Fitting a helical minibinder to a putative pre-16S rRNA nuclease

The surface this binder covered ran across several helices of the target, the loops beside them and a short stretch of strand, mixing exposed hydrophobic side chains with charged and polar ones. The target was a putative pre-16S rRNA nuclease from an unclassified member of the Acidobacteriota, and the binder was a 91-residue minibinder that laid two helices against it. Every structure and binding outcome here came from prediction, and nothing was measured.

Target sequence: MEKMRVMALDVGEKTIGIAISDDLLMTAQSRPTLRRTNFDADMRHLRRLVEENEVQEVVVGNPLHMTGREGRQSKKAAAFARRLSEMIGIRVVMWDERLTSVAAEEHLRDLGLKWRQRRKHIDQIAAMLILQNYLENRRA

Starting binder sequence: RELEEFSREELEEKKRRLEEGIEYLEEQKERVARAIRRLRRMIRKSGGERRDKLTEYLMQARYNYRAIRSVKEFFEEIVEEIERVLRRMDQ

Here is the predicted structure of the unmutated complex.
Amino acid sequence: MEKMRVMALDVGEKTIGIAISDDLLMTAQSRPTLRRTNFDADMRHLRRLVEENEVQEVVVGNPLHMTGREGRQSKKAAAFARRLSEMIGIRVVMWDERLTSVAAEEHLRDLGLKWRQRRKHIDQIAAMLILQNYLENRRA
Amino acid sequence: RELEEFSREELEEKKRRLEEGIEYLEEQKERVARAIRRLRRMIRKSGGERRDKLTEYLMQARYNYRAIRSVKEFFEEIVEEIERVLRRMDQ
Repeated sequence: MEKMRVMALDVGEKTIGIAISDDLLMTAQSRPTLRRTNFDADMRHLRRLVEENEVQEVVVGNPLHMTGREGRQSKKAAAFARRLSEMIGIRVVMWDERLTSVAAEEHLRDLGLKWRQRRKHIDQIAAMLILQNYLENRRA
Repeated sequence: RELEEFSREELEEKKRRLEEGIEYLEEQKERVARAIRRLRRMIRKSGGERRDKLTEYLMQARYNYRAIRSVKEFFEEIVEEIERVLRRMDQ
């Protein structure tokens, strides 16, 4: 009986949110956010996580507008996913999300300092939400 | 910028986007609630090391539920503040 874990990524400009499932694919656990430096370093970090956690599949969030139209962030996420699959040799799936933390966060960026500290909580759960959504659909 | 510094149009757009986020977060919270219910059923039928592991997963799911609720409440607080500003503009 081989245990299979899934890792989800919330790919941003400066950070990558990370979550990894349990071995029964029931729950998502947030992992420390990766601060991006360069593509090769980012890939080495992710490969280490894949190997250490026996991850067999990676899900990259695809932030869509409410109308489903592809945006600039969606194109960047897709490009990242293609490169990840090529570099690590693991199955990578894009998972469509019509409402994303990125869209809500953009409308929060203009707000003053009193709101800034709480925006970090959004980033902390983004990858977990992607993963939990994917796991629920997979169980069907 | 403080909320009073935005135009009515900007505030209405922020409100709409936050309300979309609130709806999304409610949906995700319900998904986690379903996972919690499944885990509780599995735990009742389990023992030993399997029960300990499932209990750990249940604790993680409950944490996730609370985390989602917290972010949803944050969005709701902002919406309430936006609504107060908009009401002042309507006077």

Each variant was made by substitution in the parent sequence, meaning the best binder design up to that point.

With Phe6 to Arg, Glu20 to Val, Ala35 to Glu and Asn64 to Ala in place, predicted binding was far weaker than for the parent sequence. Arg6 and Glu35 formed salt bridges with the target's Asp110 and Arg139, respectively. However, position 6 no longer rested against target Leu111, position 20 left target Leu99, and Ala64 lacked the hydrogen bond to the backbone of target Ala28. Those losses may have outweighed the new charge pairs.

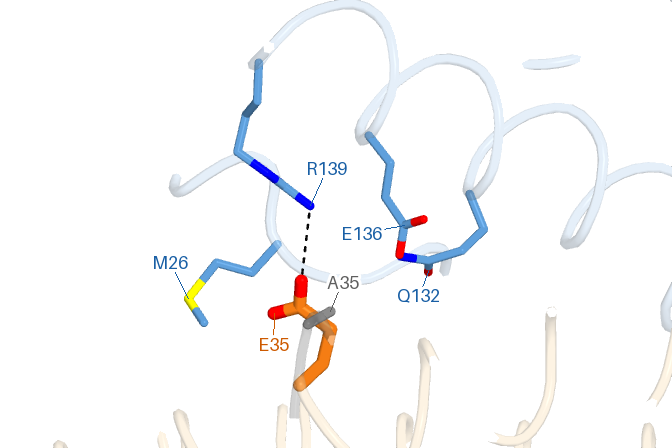
Ala35 to Glu, with the old side chain in gray, the new one in orange, and target Met26, Gln132, Glu136 and Arg139 in blue. These views use one predicted model apiece and draw its polar contacts as dashes; only those that persist from model to model count as bonds in the text.

The binder with Tyr57 to Phe was expected to bind about as avidly as the parent sequence. Removing the hydroxyl removed a hydrogen bond to target Asp23, while the ring stayed against target Asp22 and Leu24, suggesting that the bond added little.

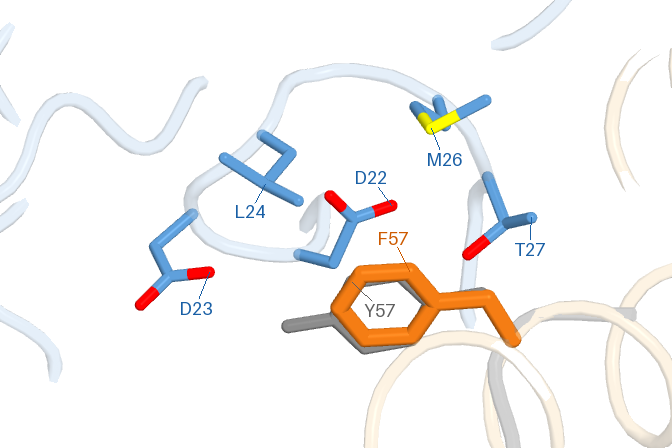
Tyr57 to Phe, beside target Asp22, Asp23 and Leu24.

Combining Gln60 to Leu, Ile68 to Leu, Glu77 to Gln and Ile78 to Thr gave a weaker predicted hit than the parent sequence. On the binder's second helix, Leu60 still met target Gln29, though without a hydrogen bond, and Leu68 still met target Met128 and Leu129. The likelier costs lay further along, where Gln77 lost the salt bridge to target Arg118 and the small, polar Thr78 gave up packing against target Leu111 and Trp115.

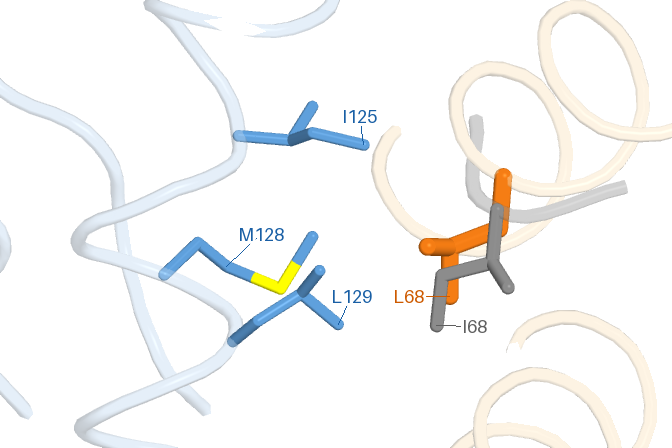
Ile68 to Leu, with target Ile125, Met128 and Leu129.

With Glu13 to Leu, Glu20 to Met, Asn64 to Phe and Ser70 to Tyr, modelled binding was about the same as for the parent sequence. Phe64 gave up the bond to target Ala28 but spread across target Met128, Leu129 and Gln132, while Tyr70 hydrogen-bonded to target Arg118 and His121. These gains may have offset the losses, which included position 20's contact with target Leu99.

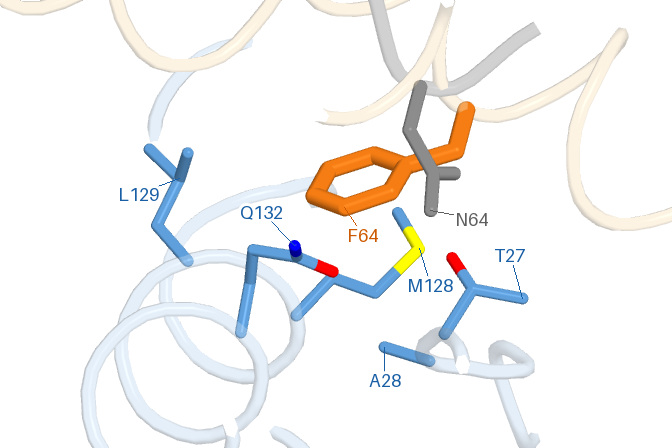
Asn64 to Phe, among target Ala28, Met128, Leu129 and Gln132.

The variant carrying Arg17 to Gly was predicted to bind about as avidly as the parent sequence. From the first helix, arginine had leaned on target His107 and hydrogen-bonded to it. Glycine hardly reached that residue, so the interaction appeared dispensable.

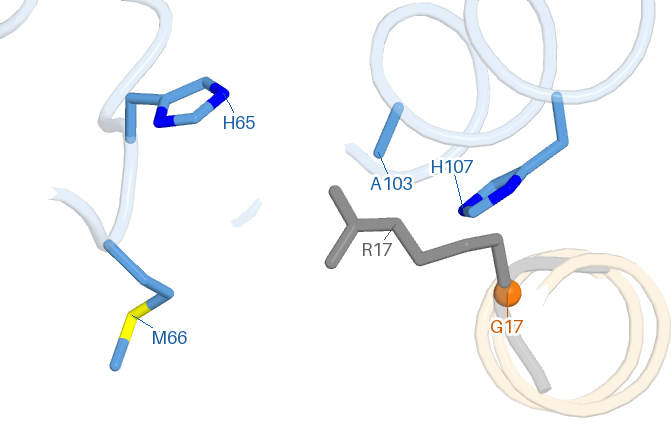
Arg17 to Gly, with target His65, Met66, Ala103 and His107.

The binder with Phe6 to His, Arg17 to Ser, Asn64 to Ile and Ala67 to Met was a far weaker computed hit than the parent sequence. His6 lost the packing on target Asp110 and Leu111, and Ile64 lost the bond to target Ala28 without gaining phenylalanine's broader contacts. Both seemed likelier causes than Ser17, since glycine had been tolerated there. Met67 reached target His121 and Ile125, but any benefit was masked.

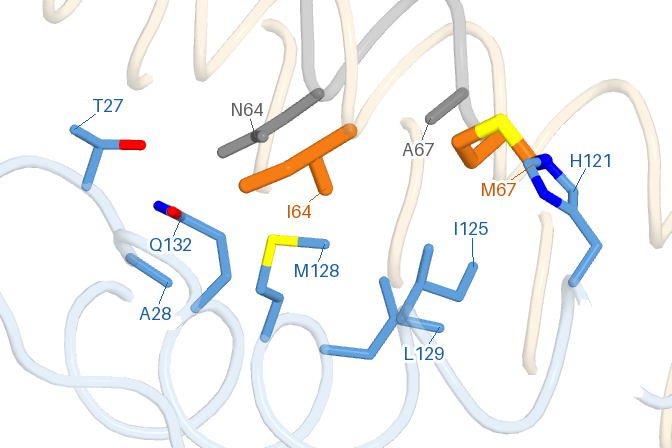
Asn64 to Ile and Ala67 to Met, with target Ala28, His121, Ile125 and Met128.

With Glu2 to Asp in place, predicted binding roughly matched that of the parent sequence. This position in the binder's opening loop made no lasting contact with the target in either form, and the shorter side chain kept the same charge.

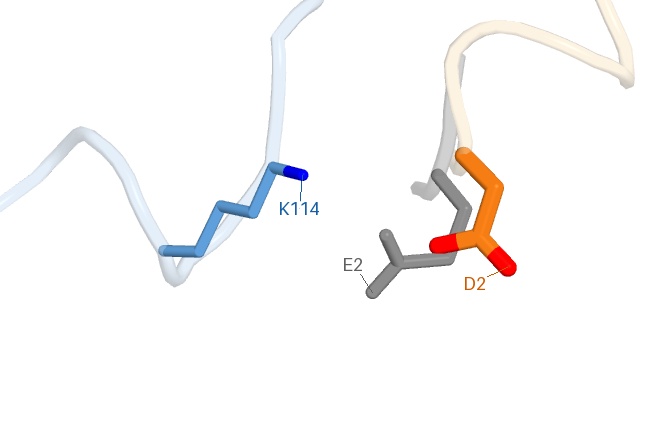
Glu2 to Asp, shown with target Lys114.

The binder with Ala35 to Ile was expected to bind more avidly than the parent sequence. Alanine, on the first helix, had only grazed target Met26, Gln132 and Glu136, and isoleucine made similarly light contact with target Met26, Thr27 and Glu136. A larger hydrophobic group might suit the nearby methionine, but the contacts did not clearly explain the gain. This variant became the parent sequence.

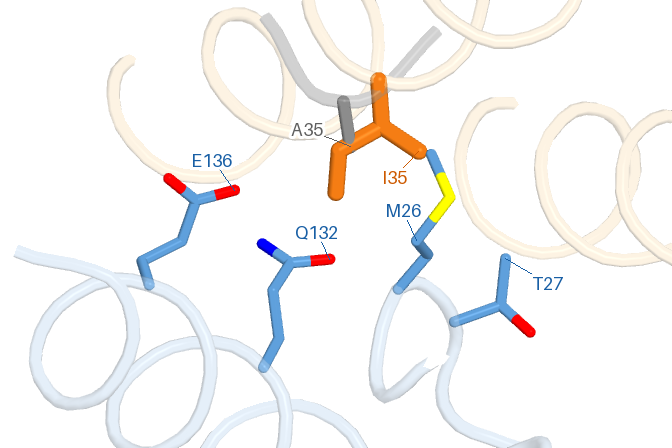
Ala35 to Ile, near target Met26, Thr27, Gln132 and Glu136.

Arg1 to Glu, Glu20 to Lys, Arg31 to Lys and Ala61 to Tyr together produced a far weaker predicted hit than the new parent sequence. Tyr61 gained hydrogen bonds to the target's Ala28 backbone and Gln132, but the binder shifted. Position 1 lost its backbone bonds to target Asp110 and Gly112, and binder Phe6 came away from target Leu111. The bulky tyrosine may have displaced the binder, or Glu1 may have been repelled by target Asp110.

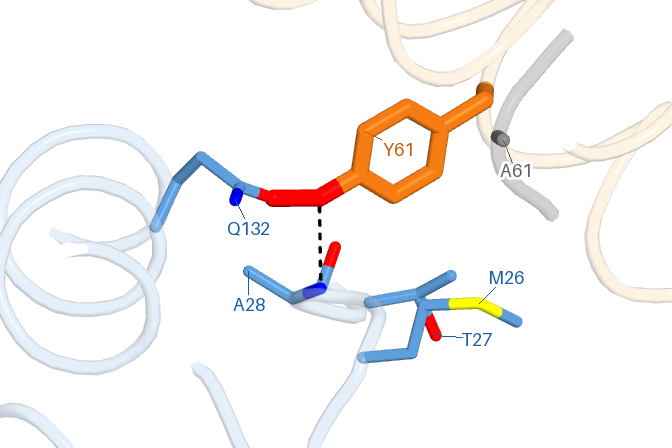
Ala61 to Tyr, with target Met26, Thr27, Ala28 and Gln132.

With Arg1 to Gln, Leu25 to Met, Val32 to Ile and Arg38 to Ile, computed binding stayed close to that of the parent sequence. Gln1 preserved the backbone bonds to target Asp110 and Gly112, which evidently did not require arginine. Ile38 kept the contact with target Met26, while Met25 and Ile32 settled against target Leu129 and Gln132, respectively, without a net benefit.

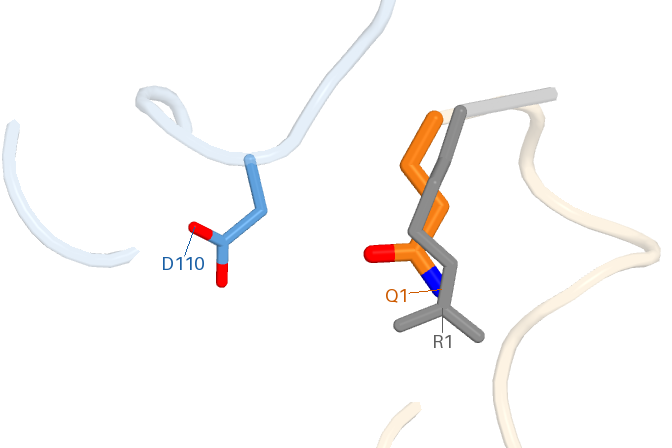
Arg1 to Gln, beside target Asp110.

The binder with Ile78 to Val was predicted to bind about as avidly as the parent sequence. Although a carbon smaller, valine packed against target Leu108 and Trp115 just as isoleucine did in this parent. The similarly sized threonine had lost its packing earlier, hinting that hydrophobic character mattered more here than exact size.

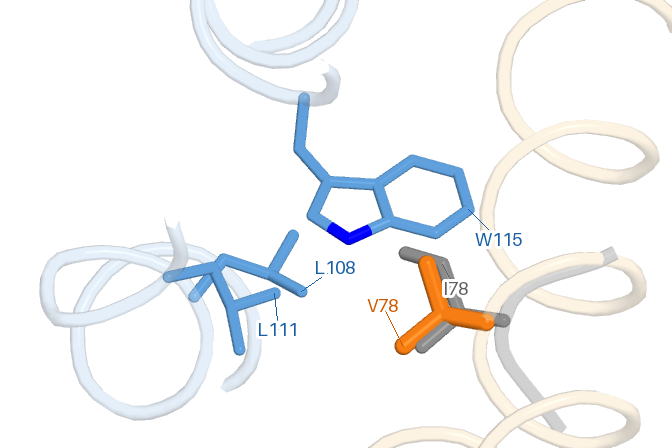
Ile78 to Val, with target Leu108, Leu111 and Trp115.

The variant with Lys14 to Tyr, Tyr24 to Asp, Leu39 to His and Phe74 to Tyr was a weaker modelled hit than the parent sequence. Tyr14 lost lysine's salt bridge to target Asp110 and its bond to the backbone of target His107. Asp24 lost hydrogen bonds to target Glu97 and Asn133, along with the ring's packing. Tyr74 traded packing on target Trp115 for a bond to its backbone, while His39 stayed against target Met26. No single substitution could be blamed.

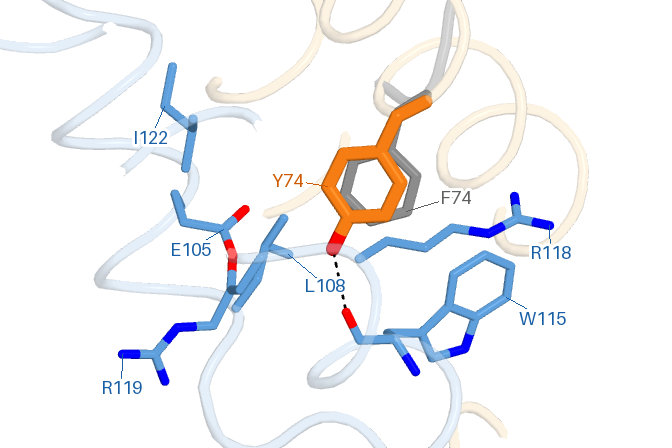
Phe74 to Tyr, among target Leu108, Trp115, Arg118 and Ile122.

With Leu3 to Phe, Gln60 to Met, Phe74 to Gln and Glu81 to His in place, expected binding was about the same as for the parent sequence. Gln74 kept contact with target Arg118 but left target Trp115. Phe3 now reached that tryptophan and target Leu111, possibly compensating, and His81 remained against the tryptophan too. Met60 touched target Gln29 without the former hydrogen bond.

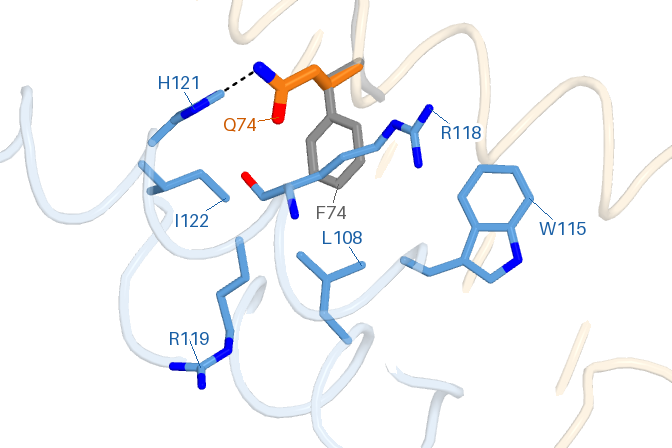
Phe74 to Gln, with target Trp115, Arg118, His121 and Ile122.

The binder with Arg17 to Gly, Arg31 to Tyr, Arg38 to Glu and Ser70 to Arg was predicted to bind more avidly than the parent sequence. Arg38 had sat near the like charge of target Arg139, whereas Glu38 formed a salt bridge with it and still lay against target Met26. Tyr31 exchanged a hydrogen bond to target Asn133 for packing on target Gln132 and Glu136. Arg70 reached target His121 with both packing and a hydrogen bond. Any of these could have helped, while Gly17 had been neutral alone. All four substitutions were carried into the parent sequence.

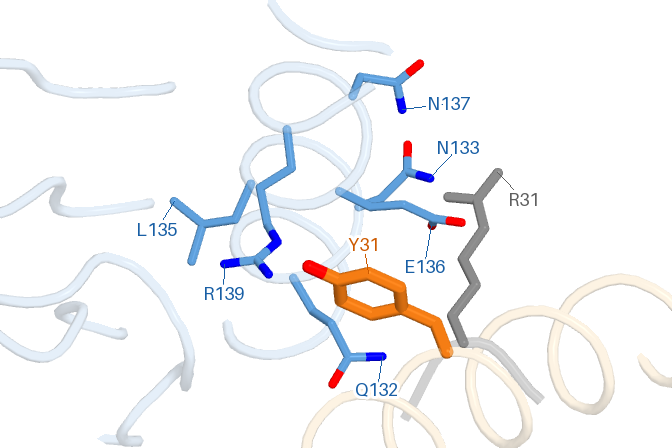
Arg31 to Tyr, near target Gln132, Asn133, Glu136 and Arg139.

Tyr24 to Phe gave a predicted hit comparable to the updated parent sequence. Tyrosine had been resting on target Leu99 with no hydrogen bond to the target, so its hydroxyl probably offered little. Phenylalanine kept that contact and added target Leu129 and Asn133, to no clear advantage.

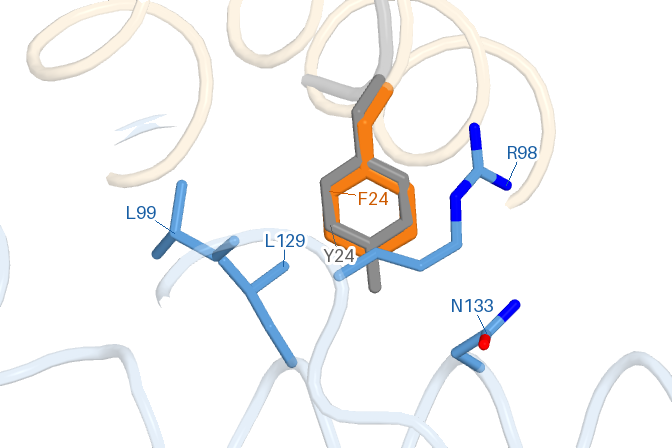
Tyr24 to Phe, with target Arg98, Leu99, Leu129 and Asn133.

With Arg1 to Phe, Glu13 to His, Lys14 to Met and Phe74 to Trp, modelled binding was about level with the parent sequence. Phe1 retained the backbone bonds to the target loop, and His13 hydrogen-bonded to target Glu105. Met14 replaced a bond to target His107 with packing and stayed on target Leu111. Trp74 kept target Arg118 but exchanged target Trp115 and Ile122 for His121. The trades appeared to balance.

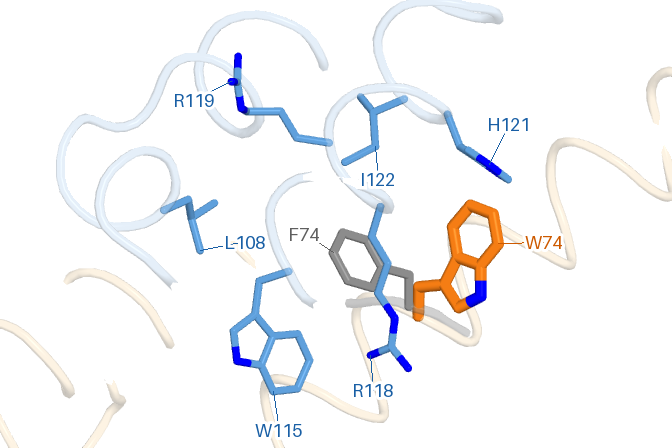
Phe74 to Trp, among target Trp115, Arg118, His121 and Ile122.

The binder with Leu3 to Tyr, Tyr31 to Lys, Arg70 to Asp and Glu77 to Tyr was expected to bind less avidly than the parent sequence. Tyr3 gained packing on target Leu111, but Lys31 lost target Gln132 and the short Asp70 no longer reached target His121. Tyr77 swapped the salt bridge with target Arg118 for a hydrogen bond to target Lys114. Losing that charge pair may have contributed, although its effect was not isolated.

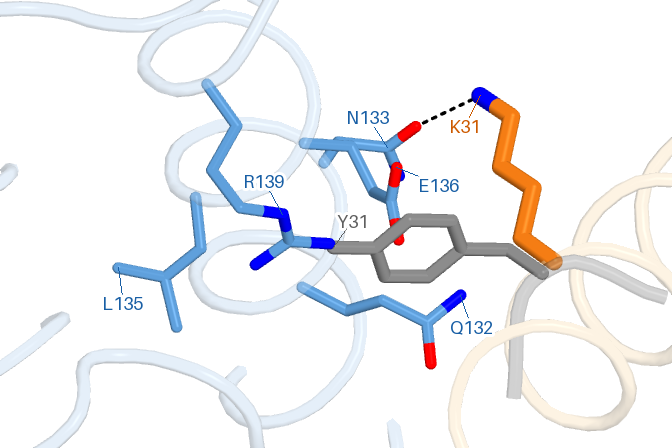
Tyr31 to Lys, with target Gln132, Asn133, Glu136 and Arg139.

Ala67 to Leu gave a computed hit comparable to the parent sequence. Alanine, on the binder's second helix, had only brushed target Ile125, whereas the longer leucine packed against that hydrophobic side chain. One turn further along, however, binder Val71 lost its contact with target Ile122, which may have cancelled any gain. The substitution was not carried forward.

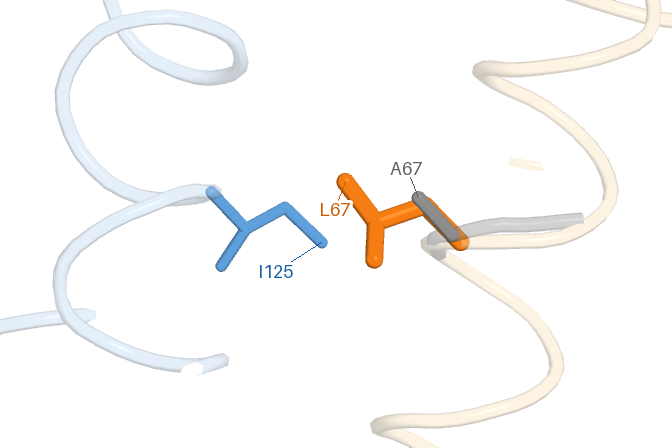
Ala67 to Leu, beside target Ile125.

The best design overall carried Arg17 to Gly, Arg31 to Tyr, Ala35 to Ile, Arg38 to Glu and Ser70 to Arg. It was predicted to bind better than the starting design, and its interface was modelled with confidence.

Final binder sequence: RELEEFSREELEEKKRGLEEGIEYLEEQKEYVARIIRELRRMIRKSGGERRDKLTEYLMQARYNYRAIRRVKEFFEEIVEEIERVLRRMDQ

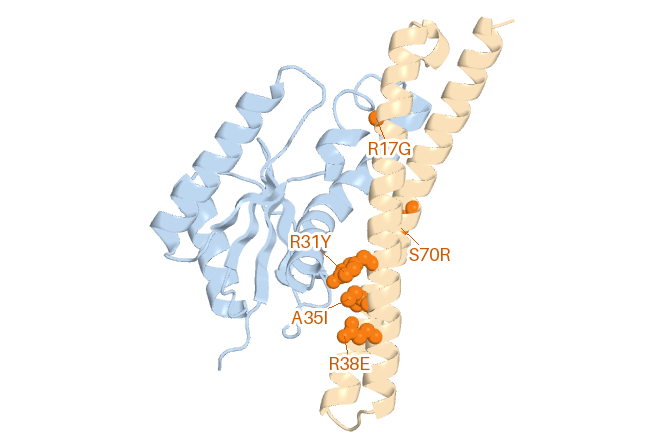
The final complex, with the target in pale blue, the binder in pale orange and side chains that differ from the start as orange spheres.

Taken together, the predictions favored hydrophobic cover for target Met26, provided in the final design by binder Ile35, Leu39 and Met42. Ala35 to Ile was the only substitution to improve predicted binding alone. Favored as a group were an acid at binder position 38 facing target Arg139, an aromatic ring at 31 over target Gln132 and Glu136, and a long hydrogen-bonding side chain at 70 reaching target His121.

Elsewhere, the modelled interface rested on nonpolar binder residues at 68, 71, 75 and 78, an aromatic ring at 24 and 57, and Phe74, whose replacement was sometimes tolerated. The predictions also favored keeping binder Phe6 against target Leu111 and binder Glu77 paired with target Arg118. Binder position 64 seemed to need either asparagine's bond to the target backbone or a ring broad enough to compensate. Position 1 accepted varied side chains as long as its backbone bonds to target Asp110 and Gly112 survived.

The changes to avoid were inferred only from combined substitutions: loosening the binder's opening loop, adding bulk at 61, putting a short polar or acidic side chain at 24 or 78, and removing the acid at 77. New salt bridges and hydrogen bonds did not rescue predicted binding in the variants that made those changes.